Antibody Fv variants against an archaeal HPr family phosphocarrier protein

Target, an HPr family phosphocarrier protein from Archaea (residues unprefixed): MERTVTIVPEAGLHARPASKFVQTANEYDAEVTIEKIDGDGGPVNAASMLSVTSLNAAHGDEVRLAAEGDDAEAALDALEEILSTPEAGDDGDDGNDGDGE

Starting Fv (heavy chain H:, light chain L:, each numbered sequentially): VH: QVQLQQSGPRLVRPSQTLSLTCAISGDSITAGVYGWSWIRQSPSRGLEWLGRTLAFDPEYNDYAVSVKSRITVNPDTSRNQFTLQLNSVTPEDTALYYCARETEGPEGKYGLYIDYWGQGTLVTVSS VL: QSALTQPASVSGSPGQSITISCTGTSSEFGKKYVINWYQQHPDKAPKVLLYEYSKRASGVSSRFSGSKSGNTASLTISGLQAEDQADYHCSSSRLFGPRVFGGGTKLTVL

A model of the two together, with the target as the first chain:
Amino acid sequence: MERTVTIVPEAGLHARPASKFVQTANEYDAEVTIEKIDGDGGPVNAASMLSVTSLNAAHGDEVRLAAEGDDAEAALDALEEILSTPEAGDDGDDGNDGDGE
Amino acid sequence: QVQLQQSGPRLVRPSQTLSLTCAISGDSITAGVYGWSWIRQSPSRGLEWLGRTLAFDPEYNDYAVSVKSRITVNPDTSRNQFTLQLNSVTPEDTALYYCARETEGPEGKYGLYIDYWGQGTLVTVSS
Amino acid sequence: QSALTQPASVSGSPGQSITISCTGTSSEFGKKYVINWYQQHPDKAPKVLLYEYSKRASGVSSRFSGSKSGNTASLTISGLQAEDQADYHCSSSRLFGPRVFGGGTKLTVL
């Protein structure tokens, strides 16, 4: 089962978005891989922080998610939502810049 | 070579807060994607994992259910160290305390293992 | 009571092979969980022997091997030596969430 997703978080698959993505992948039984489309990264284990951060997937990149297992569809739905959702609190217009804080 | 050096008091009174520090040398606490954890050991309970911080994203700290209401593990990236605070201690908190680094295997499979341990600090909780 | 059950003690003679078991439930042996093994000599911090059930950490002798069957992980020490006398701990973890240790096994080499 596969999905193609464009990465929306500004940090790409680094820092908080990567932590949330990998934690979510670990909560499902399905084996999930991620790879960059037309890139040189992947497929790698979506449930590994080392692999996901090393993929170097950035904001605006397209990735392919692939899953196998009884809960594969639920896993892909959750992971797609994370990749398609802007980061909270840092959603792109410097709402958390240094002059106000 | 990574080394973890512990410091803190060896005697704490009941109801006080136990505070321990783990200083890291040979690497930065934010280098890579490591867990930084505290573990304790006693004759009656064996090894007990207490909690972990992800220094780059403390939102995803994890704590053992048995101490979750009393524990905090905090990174201090500017000093390259992390701390344990355990509130409202009782004599049952008497143990040998270790700090540790948790890492994935090199092939990025599942789970973490502990690849470096601190030297241990024996803490006695007594009147 | 630990969620991972190990025998309290095992013994063997130099040159023998011995096996230490670590038994849990699906809560410790799920698909995203791994078992690691730690060796602890008296008055020393533990050190990792095996991760991901059977992979040896750097510098660990090939006399140490591991396996898994169902909800049981096993540590096997072949060619037992006096220096193998120590406590052995199994541990179950995921990438996130709490870690659990077994009760520990004291190995005596006679």

All structures and binding effects here are computed estimates that still need testing by experiment.

Mutant 1. Following H:V33→Y and H:E59→R, the complex shows better predicted binding than the start. In CDR-H1, the larger H:Y33 keeps valine's contact with target M49 and also reaches T53. In CDR-H2, H:E59 only grazes R16, whereas H:R59 lies against it despite their like charges, hydrogen-bonds to its backbone and forms a salt bridge with E87. Either replacement could account for the gain. Both carry forward as the current lead.

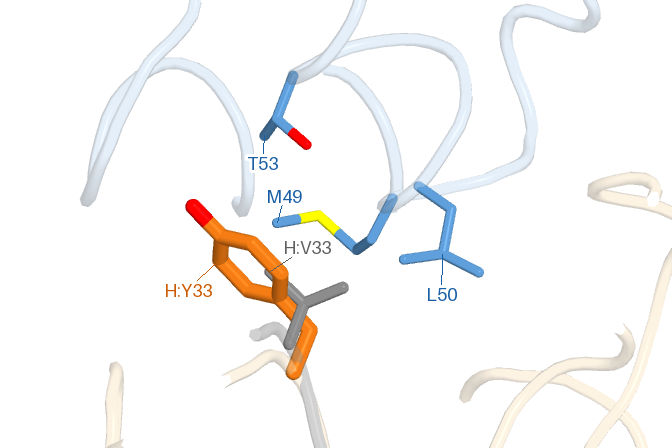
H:V33→Y beside target M49, L50 and T53, with the old side chain gray, the new one orange and target residues blue. Only one of the repeated predictions is pictured each time, with dashes for its possible hydrogen bonds; the text counts only contacts that most of the models share.

Mutant 2. Benchmarked against the current lead, H:G108→S ranks about equally for predicted binding. The CDR-H3 glycine makes backbone hydrogen bonds to target N45 and S48. Serine holds no stable contact, and H:Y110 also leaves E31 and N45. The contacts do not explain why these losses are tolerated. Glycine stays.

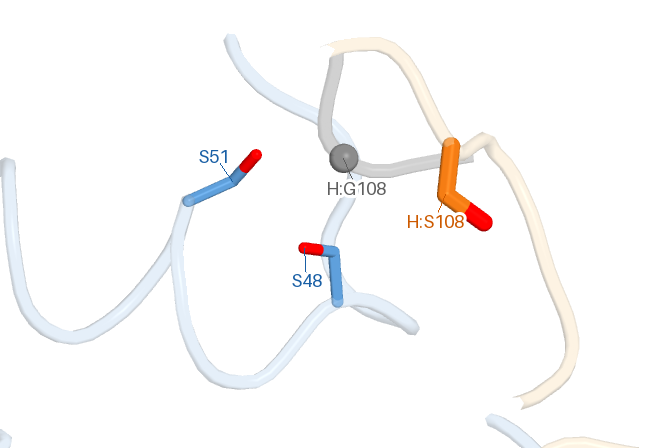
H:G108→S with target S48 and S51.

Mutant 3. Flag on H:K109→G: a predicted affinity gain. The CDR-H3 lysine merely brushes target N45 and S48, while glycine hydrogen-bonds to N45 through its backbone, although H:Y110 loses contact with E31. Glycine's conformational freedom may let the main chain fit this target loop more closely. The replacement joins the current lead.

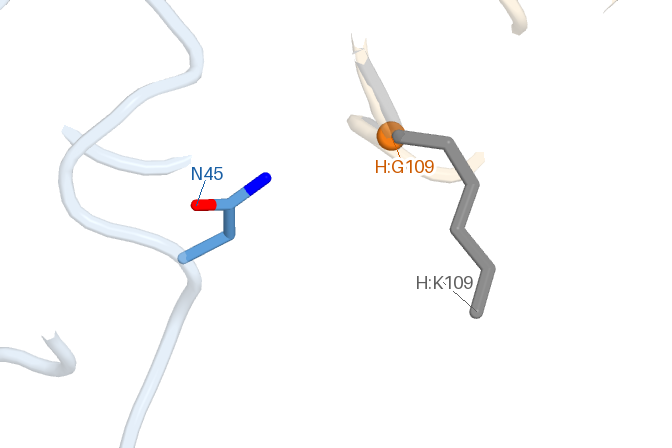
H:K109→G with target N45.

Mutant 4. Our calculations indicate that H:Y33→W is roughly neutral toward complex formation. Tyrosine touches both M49 and T53 on a target helix, and tryptophan touches only M49. Aromatic packing on the methionine may be sufficient, with no evident benefit from a larger ring. H:Y33 is retained.

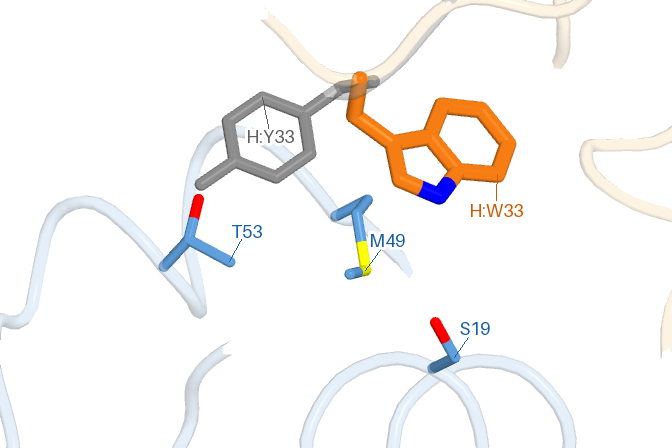
H:Y33→W with target S19, M49 and T53.

Mutant 5. With L:K32→N, the Fv is predicted to bind much less tightly. The CDR-L1 lysine hydrogen-bonds to the backbone of target A25, Y28 and A30 and rests against N26 and A47. Asparagine bonds only to the N26 backbone. H:G108 also loses its bond to N45, while L:K31 gains contact with E31. A long, positive side chain probably suits the carbonyls exposed where this helix gives way to a loop. Lysine stays.

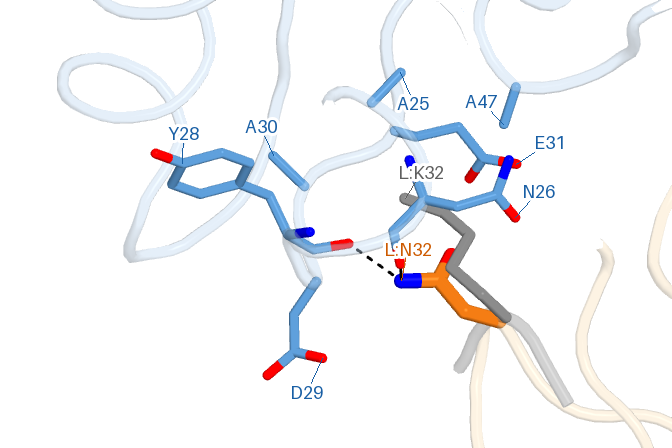
L:K32→N with target A25, N26, Y28, A30 and their neighbors.

Mutant 6. In the H:E104→R mutant, modelled recognition of the target is far poorer than in the current lead. The CDR-H3 glutamate sits against S48 and M49, hydrogen-bonding to S48 and the backbone of M49 and L50. The mutant cannot be placed reliably, so its contacts are unknown. A carboxylate accepts hydrogen bonds from backbone amides, a role that bulky, positive arginine is unlikely to fill. The replacement is dropped.

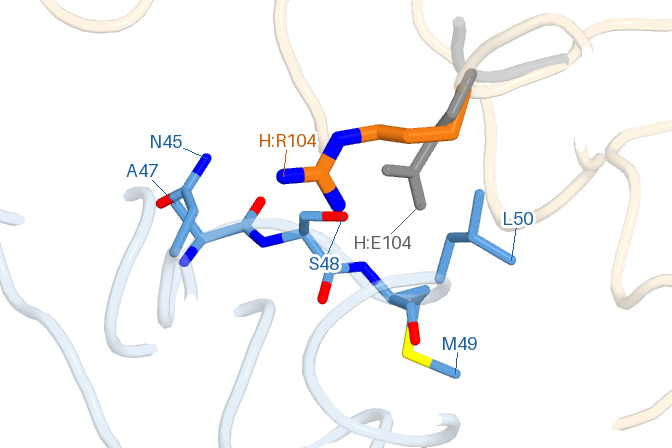
H:E104→R laid onto the earlier design's pose, with target N45, A47, S48, M49 and L50.

Mutant 7. Following H:R59→E and H:G109→S, the complex shows impaired binding in the model. H:E59 forms a salt bridge with target R16 but gives up the links to E87 and the R16 backbone. H:S109 only skims N45, A47 and S48, and both it and H:G108 lose their bonds to N45, while H:E104 gains contact with L50. The two effects cannot be separated, and neither replacement is kept.

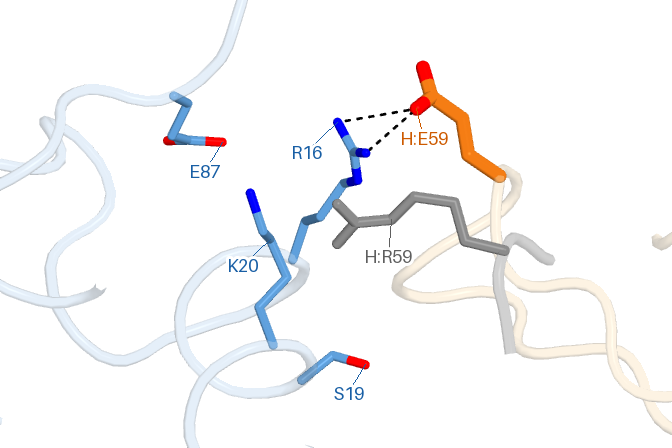
H:R59→E with target R16, S19, K20 and E87.

Mutant 8. Benchmarked against the current lead, which now carries H:G109, H:G108→S ranks lower for predicted binding. Backbone bonds to target N45 and S48 give way to glancing contacts with those residues and S51. H:G109 also loses its bond to N45, and L:K32 leaves A47. The same replacement is neutral in mutant 2, so its cost here may come from disrupting a conformation that the glycine pair allows. H:G108 remains.

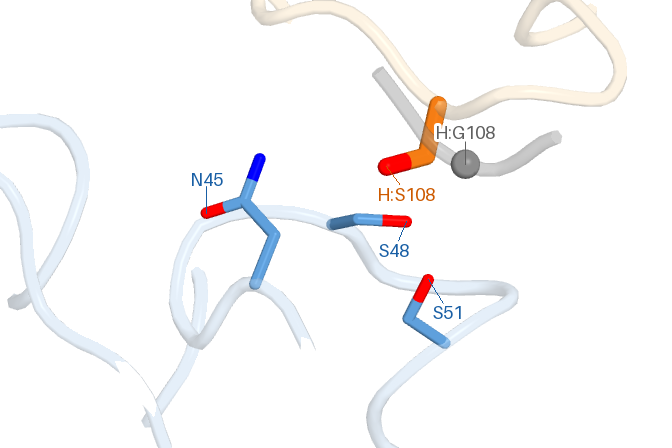
H:G108→S with target N45, S48 and S51.

Mutant 9. Flag on H:Y60→L: little change in expected affinity. The CDR-H2 tyrosine spans S19, K20 and Q23 along a target helix, while leucine reaches only S19. H:R59 also loses its bond to the R16 backbone and its bridge to E87. This suggests that neither the ring's broad coverage nor those arginine links are essential. The current lead is unchanged.

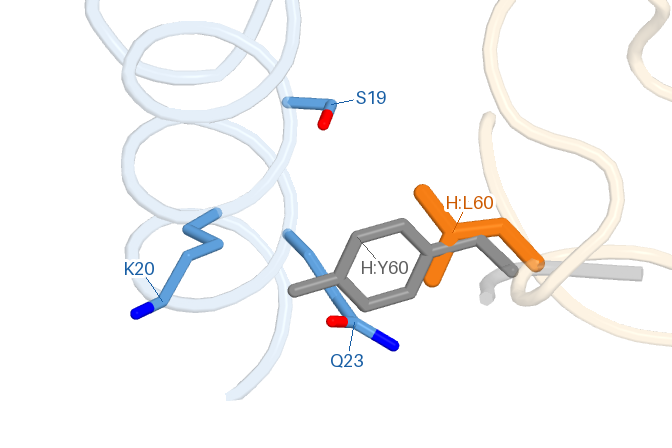
H:Y60→L with target S19, K20 and Q23.

Mutant 10. Our calculations indicate that H:E104→N strongly disfavors complex formation. Glutamate bonds to target S48 and the M49 and L50 backbone, but asparagine yields no trustworthy binding geometry to compare. Since both a shorter neutral residue and a longer positive one fare badly, the site probably needs glutamate's charge, its reach or both. Glutamate stays.

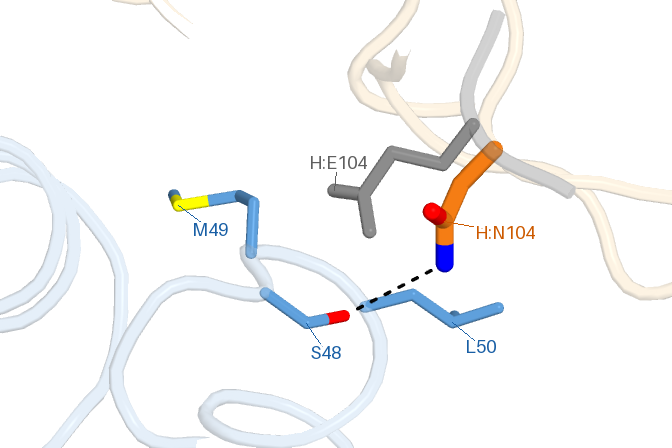
H:E104→N with target S48, M49 and L50.

Mutant 11. With H:R59→M and H:G108→F, the Fv is expected to bind far less tightly. Methionine loses arginine's polar links and scarcely meets target R16. Phenylalanine trades backbone bonds to N45 and S48 for packing against L50. Elsewhere, the H:D57 bond to S19, the H:G109 bond to N45 and the L:K32 contact with N26 disappear, while H:E104 picks up L50 and L:F96 picks up M49. Added packing seems a poor substitute for the polar network, though neither replacement can be blamed alone. Both are discarded.

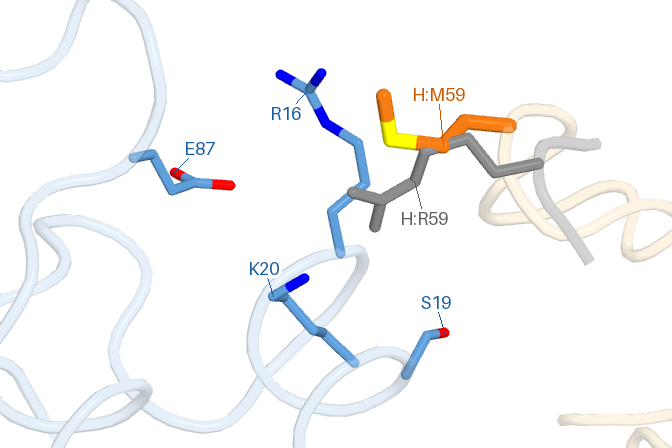
H:R59→M with target R16, S19, K20 and E87.

Mutant 12. In the H:F56→L mutant, predicted recognition is poorer than in the current lead. The CDR-H2 phenylalanine rests on target M49, whereas leucine finds no lasting contact. Methionine packs well against aromatic faces, so the ring's shape and reach probably matter beyond hydrophobicity alone. H:F56 is kept.

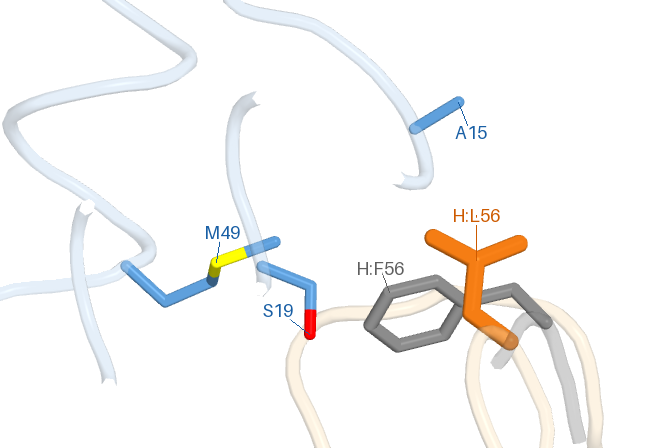
H:F56→L with target A15, S19 and M49.

Mutant 13. Following H:D57→N, the complex shows weaker computed binding. The CDR-H2 aspartate hydrogen-bonds to target S19, while asparagine only lies against S19 and R16. H:R59 also disengages from R16 and E87. The negative charge may both strengthen the serine bond and help the two arginines sit together. Aspartate stays.

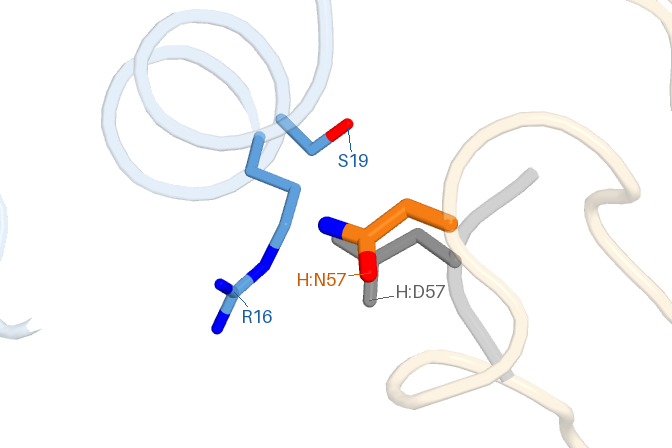
H:D57→N with target R16 and S19.

Mutant 14. Benchmarked against the current lead, the mutant with H:R59→D and H:E107→H ranks lower for predicted binding. Aspartate exchanges arginine's contacts for a salt bridge with target R16. In CDR-H3, H:E107 grazes S51, and histidine is similarly peripheral near L50 and S51. H:F56 gains contact with A15, but H:G108 loses its bond to N45. As in mutant 7, pairing an acid with R16 brings no net benefit, though a second replacement again obscures the cause. Neither carries forward.

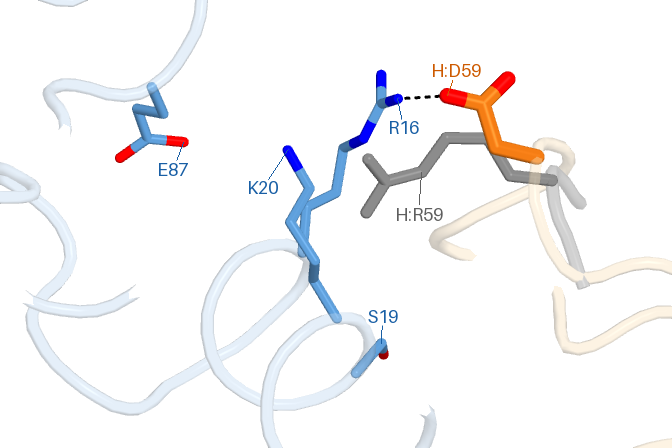
H:R59→D with target R16, S19, K20 and E87.

Mutant 15. Flag on H:A55→P: a computed affinity gain. Neither residue holds a steady contact with the target, so contacts do not explain the result. Proline restricts the backbone and may settle CDR-H2 in a shape that presents H:F56 and H:D57 well. It joins the current lead.

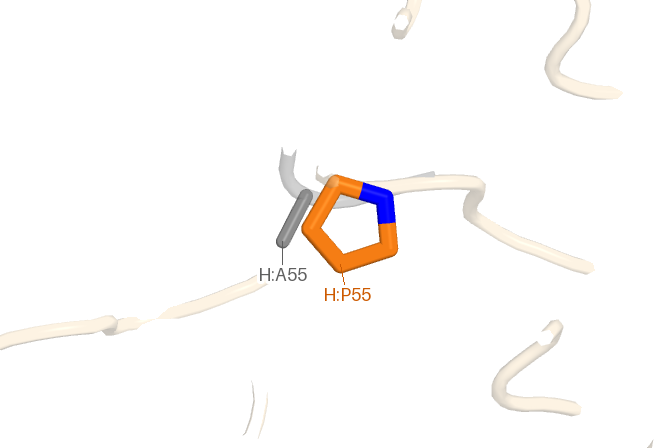
H:A55→P, with no target residue near enough to be drawn.

Mutant 16. Our calculations indicate that L:F96→G strongly disfavors complex formation. The CDR-L3 ring covers target V22 and Q23, whereas glycine hardly reaches Q23 and N26, and the Fv shifts on the target. H:G108 and H:G109 lose their bonds to N45, and H:E104 its packing against M49. H:Y110 now bonds to Q23 and L:L95 touches A47, apparently without compensating. The ring likely helps set the orientation of the whole Fv, and it is retained.

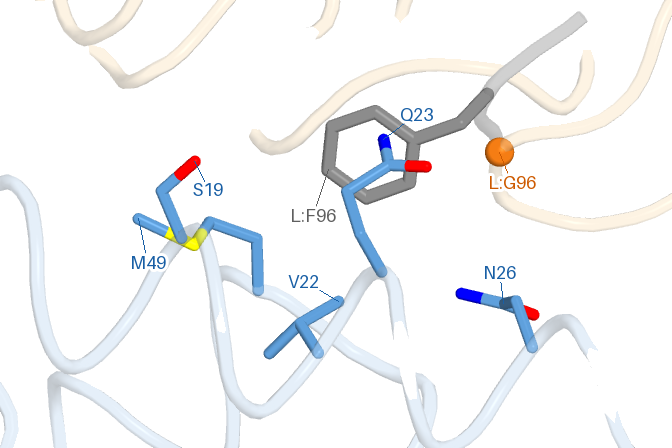
L:F96→G with target S19, V22, Q23, N26 and M49.

Mutant 17. With H:E104→N, now alongside H:P55, the Fv is again predicted to bind much less tightly. No dependable pose emerges once the glutamate that bonds to target S48, M49 and L50 is gone. Proline evidently cannot offset that loss, and the replacement is rejected.

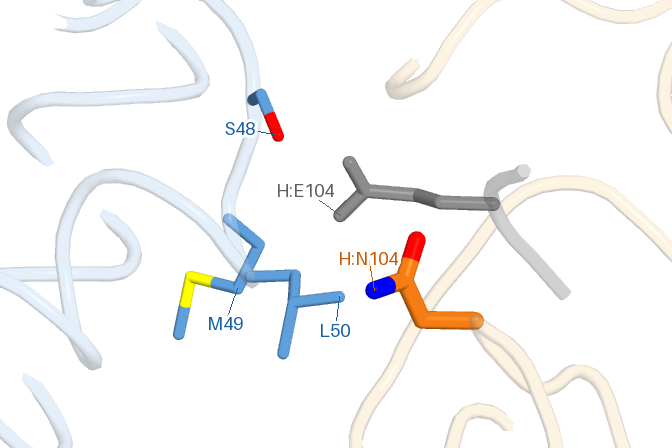
H:E104→N with target S48, M49 and L50.

The best design overall is mutant 15, which carries H:V33→Y, H:A55→P, H:E59→R and H:K109→G and ranks far above the start for predicted binding.

Final Fv: VH: QVQLQQSGPRLVRPSQTLSLTCAISGDSITAGYYGWSWIRQSPSRGLEWLGRTLPFDPRYNDYAVSVKSRITVNPDTSRNQFTLQLNSVTPEDTALYYCARETEGPEGGYGLYIDYWGQGTLVTVSS VL: QSALTQPASVSGSPGQSITISCTGTSSEFGKKYVINWYQQHPDKAPKVLLYEYSKRASGVSSRFSGSKSGNTASLTISGLQAEDQADYHCSSSRLFGPRVFGGGTKLTVL

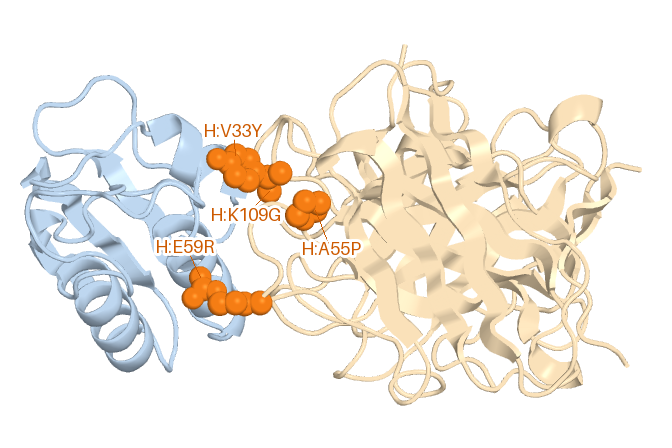
The whole final complex, with the target pale blue, the Fv pale orange and side chains that differ from the start as orange spheres.

The predictions favor a binder built on three anchors: glutamate at H:104 for target S48 and the M49 and L50 backbone, lysine at L:32 for the backbone of A25, Y28 and A30, and phenylalanine at L:96 against V22 and Q23. Around these, they favor an aromatic ring at H:56 on M49, aspartate at H:57 for S19, glycines at H:108 and H:109 beside N45, and proline at H:55. Tyrosine at H:33 and arginine at H:59 are supported as a pair, with their separate contributions unresolved. Tryptophan at H:33 and leucine at H:60 are tolerated.

The models argue against neutralizing the charges at H:104, L:32 or H:57, reversing the charge at H:104, removing the rings at L:96 or H:56, and adding side chains to the CDR-H3 glycine pair.